Student: The target is a DUF4176 domain-containing protein from Listeria: MNEQLNSTRINKTYLPLGSVVLLKNGQKELMIYGRKQRDTNTNEIYDYSGCLHPEGYIGKEYIIVFNHESIEKVIFEGYKNDNDKKWIEIMNKNLGNN

The starting binder is a nanobody: EVQLVESGGGLVQPGRSLTLSCAASGFPVLLVIMGWYRQAPGKQRELVAAIELLKTTYADSVKGRFTISRDNAKNSIYLQMNSLRPEDTALYYCARLGESDGEYTADVWGQGTQVTVSS

Computed backbone of the complex, before any changes:
């Protein structure tokens, strides 16, 4: 009962690091380099942070934080291994514990 | 949801400077082409400047006097207008642009901010 709207993604499937995406209303490709990122200005948590593709990281003012629902198209899906799977499990676990 | 809001217009004397601002919401300005247009009385709306990532484009009539810029943290673009002339008098619009067939086409417009250059 309690929480509904913020938990619509209970077991999130995160794209791997290195994935290249296009956002809705965006014309420039982004490469995902971070997941479950807190924006220190708004204190909101976003599913991803991305840098410009192919430029890479060229300064913090050129990064974009966004949620999975903002993705229009996945151009390239990045590298997955057992370590990535374990990290996704960690990102999905957290509420109300220590 | 998608909005562009211009500000910074006003009445200035010839030779002075003015900075226009455009705050965007609903999309990141970094990931699209953005532009400034102007419409003088009795004239058609014309492109003044456009910015796409690190590339800028200017109308010949403003080159060397106007500078378009972007602040990604504020999700905004700016137009620095130096050495203003009476013929720069116009309603200035911020726009989100697409490119089709080698031409810019605006798909979102702001409501405009008036710039009047007069003695």
């Amino acid at each position: 009962m309690n929480e509904q709207l913020n938990s619509t993604r209970i077991n999130k499937t995160y794209l791997p690091l290195g994935s290249v995406v296009l956002l809705k209303n965006g014309q420039k490709e982004l490469m995902i380099y971070g997941r479950k990122q807190r924006d220190t200005n708004t204190n909101e948590i976003y599913d991803y942070s991305g840098c410009l593709h192919p430029e890479g990281y060229i300064g913090k003012e050129y990064i974009i934080v966004f949620n999975h629902e903002s993705i229009e198209k996945v151009i390239f899906e990045g590298y997955k291994n057992d370590n990535d799977k374990k990290w996704i499990e960690i990102m999905n676990k957290n509420l109300g514990n220590n | 949801e998608v909005q562009l809001v211009e500000s910074g217009g006003g009445l200035v004397q010839p030779g002075r400077s003015l900075t226009l601002s455009c705050a965007a919401s609903g999309f990141p300005v970094l990931l699209v082409i953005m532009g400034w247009y102007r419409q003088a009385p009795g004239k058609q709306r014309e492109l003044v400047a456009a910015i796409e990532l690190l590339k800028t484009t200017y109308a010949d009539s403003v080159k060397g006097r106007f500078t378009i810029s972007r602040d990604n943290a504020k999700n905004s673009i700016y137009l620095q207008m130096n050495s203003l002339r009476p013929e720069d008098t116009a309603l200035y619009y911020c726009a989100r642009l697409g490119e089709s067939d080698g031409e810019y086409t605006a798909d979102v417009w702001g409501q405009g901010t008036q710039v009047t250059v007069s003695s």

Where do they meet?

Tutor: Every structure and outcome here is predicted, and none has been checked by experiment. Numbering runs sequentially along each chain, not by an antibody scheme.

In the binder's CDR1, L31 rests against target L23, K28, L30 and I64, and its backbone hydrogen-bonds to those of target Q27 and K28. Binder L30 meets target L52, Y62 and I64, while binder V32, I33 and the CDR3 residue L97 surround target Q27. In CDR2, L53 lies against target L52, E55 and Y62, and L54 also touches Y62. Framework N72 hydrogen-bonds to the backbone of target E61.

Student: Does the binder mutant V32N bind better or worse than the starting design?

Tutor: Neither; predicted binding is about the same. Valine lies against target Q27, but the mutant cannot be placed reliably, so the asparagine's contacts are unknown. The starting design stays.

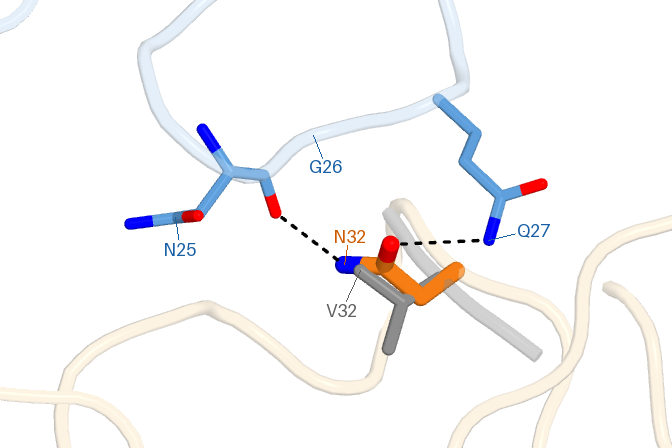
V32N near target N25, G26 and Q27, with the old side chain gray, the new one orange and target residues blue. Only one of the repeated predictions is pictured each time, with dashes for its possible hydrogen bonds; the text follows the consensus of the predictions, so the two can differ.

Student: Is E52W worth synthesizing if I want tighter binding?

Tutor: Likely yes; predicted binding improves. The CDR2 glutamate has no steady partner, whereas tryptophan lies against target Q27 and K28, plausibly because its broad ring suits their long carbon stems. Binder L53 shifts from target E55 to K28, and backbone hydrogen bonds from binder L31 to K28 and binder I33 to Q27 are lost. This becomes the best design so far.

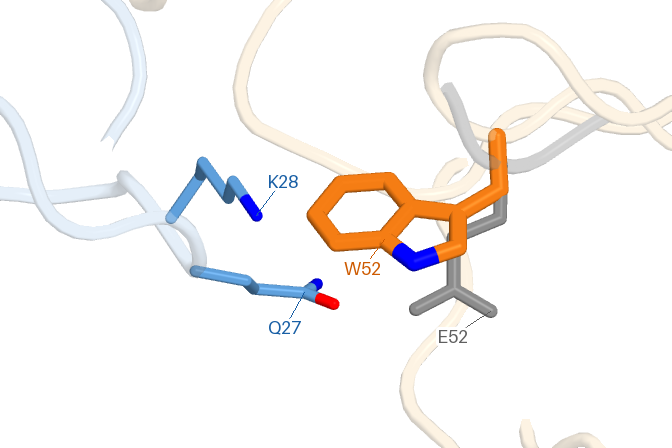
E52W beside target Q27 and K28.

Student: Would adding I33S/L53F make it lose grip?

Tutor: No, its predicted grip stays the same. Binder S33 restores the backbone bond to target Q27. F53 leaves target K28, keeps L52 and reaches E55, I58 and Y62. A wider set of contacts brings no evident benefit, so neither mutation is kept.

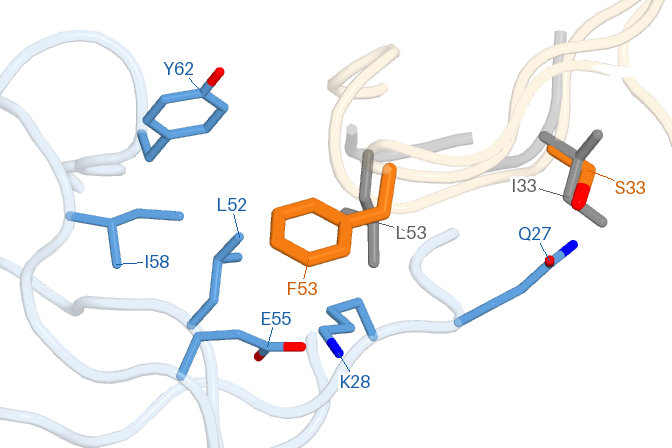
I33S/L53F with target Q27, K28, L52, E55, I58 and Y62.

Student: I'm deciding whether to order F27L. Is it better or worse than the best design so far?

Tutor: About the same, by prediction. Either side chain at this CDR1 position only grazes target N25. The backbone bonds from binder L31 to target K28 and binder I33 to target Q27 return without a clear gain, and F27 stays.

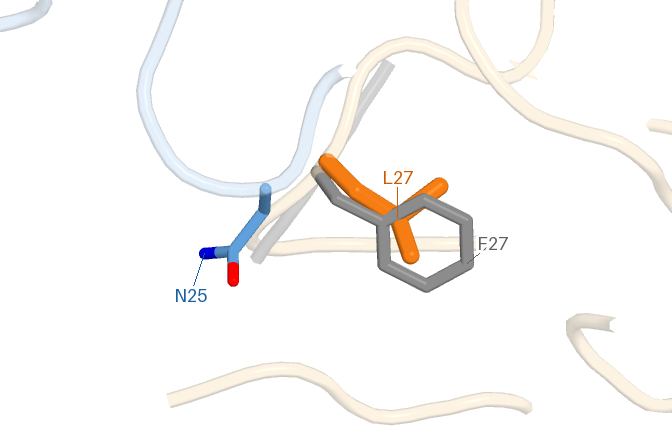
F27L beside target N25.

Student: Is G98S worth making?

Tutor: Probably not; modelled binding looks unchanged. This CDR3 glycine hardly reaches target Q27, and serine's added hydroxyl finds no bond to the target. The mutation is set aside.

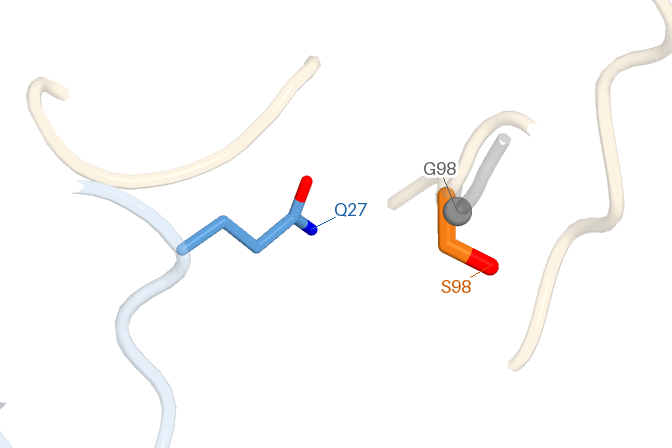
G98S near target Q27.

Student: Would L31Y/R96Y loosen the grip?

Tutor: Yes, the predicted grip loosens greatly. Binder L31 sits among target L23, K28, L30 and I64, while R96 in CDR3 only brushes target N25. The mutant has no dependable placement and is dropped. Position 31 is the likelier cause, but this pair cannot separate the effects.

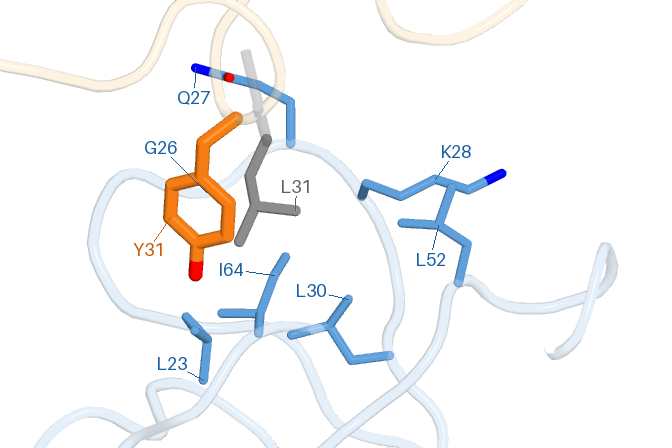
L31Y among target L23, K28, L30, L52 and I64.

Student: Does L31Y alone bind better or worse than the best design so far?

Tutor: Far worse; predicted binding drops sharply, again without a reliable arrangement of the complex. L31Y is therefore damaging without R96Y. I infer that the largely hydrophobic pocket around target L23, L30 and I64 cannot accommodate a big ring tipped with a hydroxyl. Leucine stays.

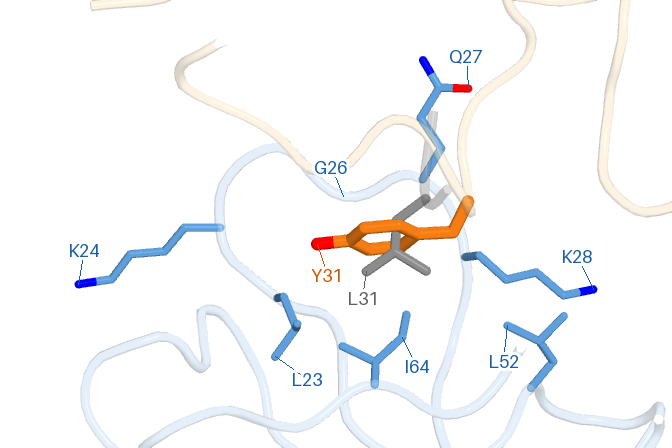
L31Y with target L23, G26, Q27, K28, L52 and I64.

Student: Is L53K worth synthesizing for tighter binding?

Tutor: No, it is predicted to bind far worse. The leucine touches target K28 and L52, and where the lysine mutant would sit is uncertain. A positive charge between a target lysine and a hydrophobic residue may be unfavorable, though no new contacts confirm that. It is not kept.

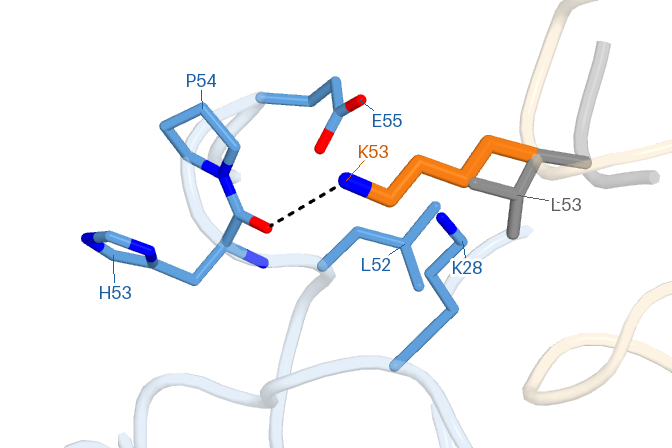
L53K near target K28, L52, H53, P54 and E55.

Student: If V32N were made now, with W52 in place, would the binder lose grip?

Tutor: No, its predicted grip would tighten. Where valine simply rests on target Q27, asparagine hydrogen-bonds to Q27 and to the backbone of target N25, a natural role for an amide beside a polar loop. Binder G26 also gains a backbone bond to N25. E52W is the only difference from the earlier V32N mutant, so the tryptophan may hold the binder where these bonds can form. V32N/E52W is now the best design so far.

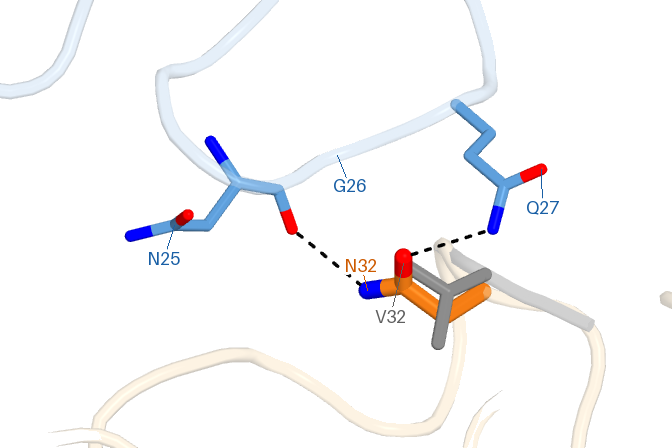
V32N beside target N25, G26 and Q27.

Student: How does L31I compare with that, better or worse?

Tutor: Neither; computed binding is about the same. Isoleucine keeps target L23, K28 and I64 and the backbone bond to Q27, exchanging target L30 for G26. The pocket seems to accept another aliphatic side chain of equal size, but L31 is retained.

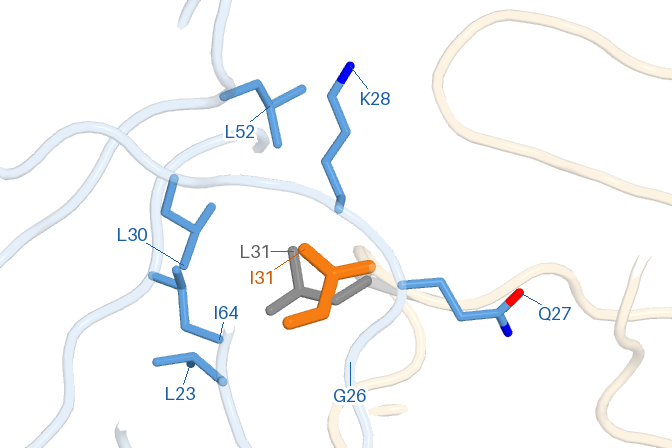
L31I among target L23, G26, Q27, K28, L30 and I64.

Student: Would P28F/L53V be worth making?

Tutor: Likely yes; predicted binding improves greatly. In CDR1, proline touches target I64, while phenylalanine also reaches L23 and the target's N-terminal M1, N2 and E3. The smaller V53 keeps target K28 and releases L52.

Binder L30 gains target L52 and I64, and binder L31 recovers its backbone bond to K28, although bonds from binder G26 to target N25 and binder N72 to target I63 disappear. The ring may extend the hydrophobic contact, but this mutant cannot assign credit. Both mutations enter the best design so far.

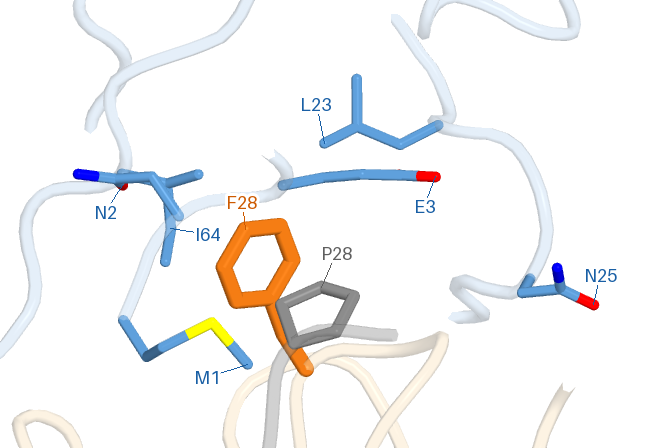
P28F with target M1, N2, E3, L23, N25 and I64.

Student: Would L31T cost it any grip?

Tutor: Yes, its grip is expected to loosen. Threonine preserves the backbone bonds to target Q27 and K28 and still touches K28, but loses target L23, L30 and I64. It is probably too small and polar to fill the pocket, so leucine stays.

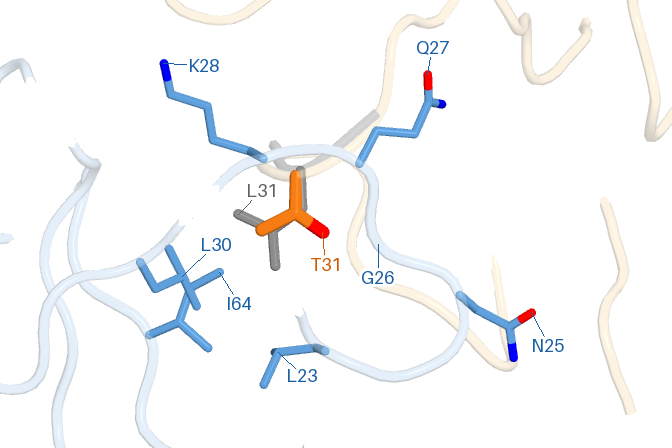
L31T among target L23, Q27, K28, L30 and I64.

Student: Does N32Y/W52Y bind better or worse than the best design so far?

Tutor: Much worse, by prediction. Binder Y32 spreads over target N25, G26 and Q27, bonding to the N25 and G26 backbones but losing the hydrogen bond to Q27. Y52 only skims target Q27 and K28. Binder L31 also loses target L23 and I64, and binder F27 leaves N25. Extra bulk at 32 may displace CDR1, the smaller ring at 52 may give less support, or both. Neither mutation is carried forward.

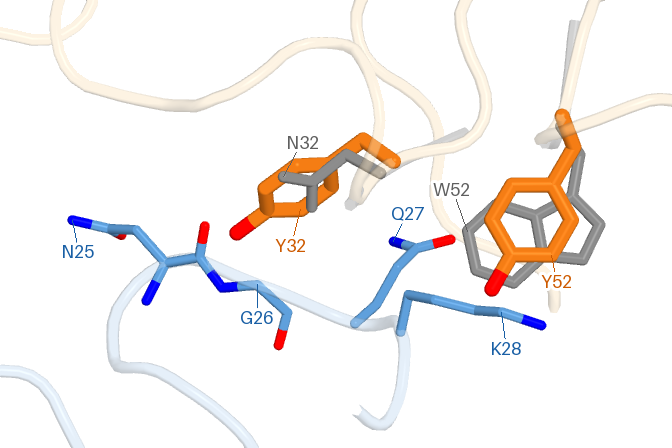
N32Y/W52Y beside target N25, G26, Q27 and K28.

Student: Is the reversion F28P, keeping V53, worth synthesizing?

Tutor: No, it is predicted to bind worse. Proline gives up target M1, N2, E3, L23 and I64 for a faint touch on N25, and binder N32 no longer lies closely against target Q27. This isolates a contribution from F28, which stays, though it does not settle what L53V adds.

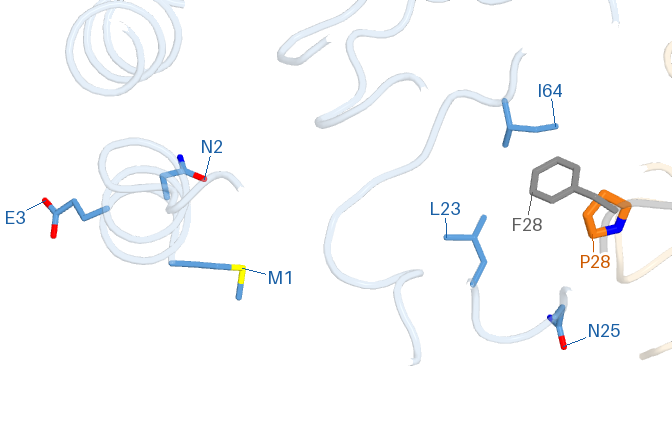
F28P with target M1, N2, E3, L23, N25 and I64.

Student: Would R96K weaken the grip?

Tutor: No, the modelled grip is unchanged. Arginine is at the fringe of the interface near target N25 and Q27, and lysine carries the same charge while just brushing N25. R96 is kept.

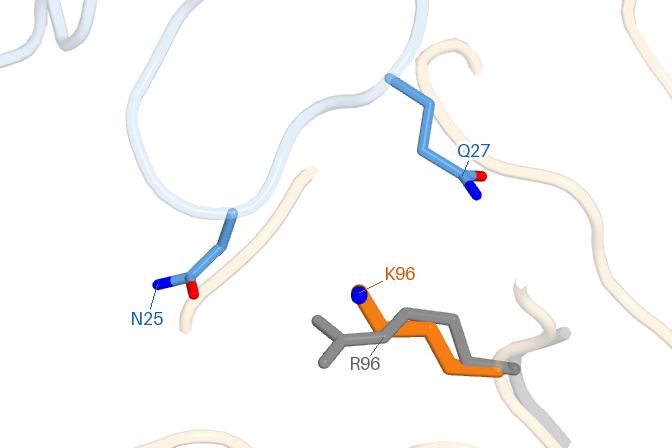
R96K near target N25 and Q27.

Student: If I ordered W52D, would it bind better or worse?

Tutor: Worse; predicted binding drops. Aspartate forms a salt bridge with target K28, and binder V53 picks up target L52, but the ring's cover over Q27 and K28 is gone. The charge pair apparently cannot replace that broad contact, so tryptophan stays.

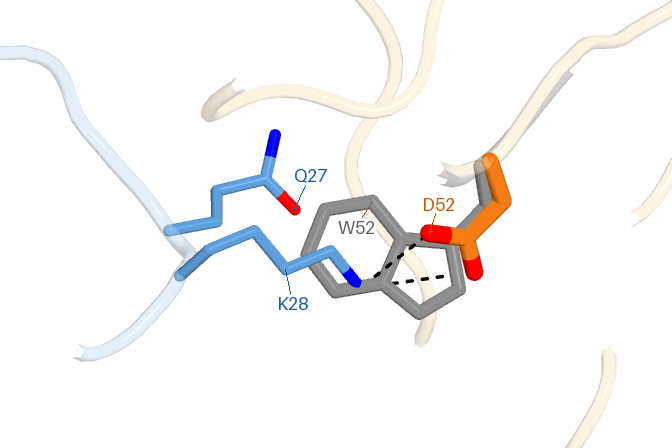
W52D beside target Q27 and K28.

Student: Is G26S worth making?

Tutor: Probably not; predicted binding looks the same. Glycine and serine alike make only marginal contact with target N25 from this edge of CDR1, and the mutation is left out.

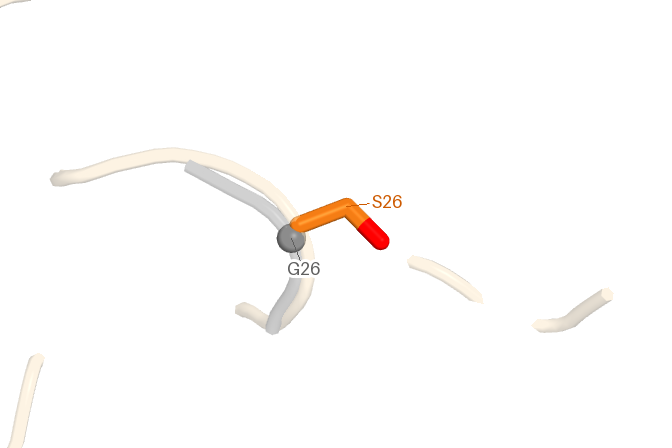
G26S in the binder, with no target residue close enough to be drawn.

Student: Which design comes out best overall?

Tutor: P28F/V32N/E52W/L53V, which is predicted to bind far better than the start and has a confidently modelled interface: EVQLVESGGGLVQPGRSLTLSCAASGFFVLLNIMGWYRQAPGKQRELVAAIWVLKTTYADSVKGRFTISRDNAKNSIYLQMNSLRPEDTALYYCARLGESDGEYTADVWGQGTQVTVSS

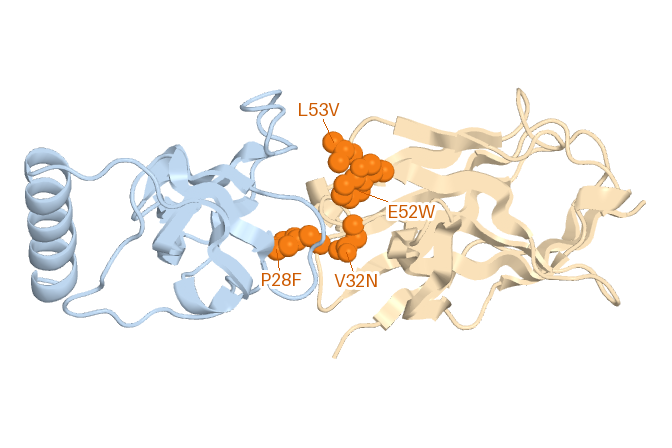
The whole final complex, with the target pale blue, the binder pale orange and side chains that differ from the start as orange spheres.

Student: What does this target want from a binder?

Tutor: The predictions favor a hydrophobic CDR1 anchor. Binder position 31 suits leucine or isoleucine against target L23 and I64, with its backbone bonded to the Q27 loop. Phenylalanine at 28 extends that contact to the target's N terminus. Binder L30 and L54 cover the patch around target Y62, though no mutant tests them.

At the target's N25 to K28 loop, they favor a compact hydrogen-bonding asparagine at binder 32 together with a broad tryptophan at 52. Binder 53 appears to tolerate several hydrophobic side chains, and the mutations tried at 26, 27 and 98, like R96K, make little difference.

They disfavor tyrosine or threonine at 31, lysine at 53, an acidic residue at 52, a return to proline at 28, and tyrosines at 32 and 52 together.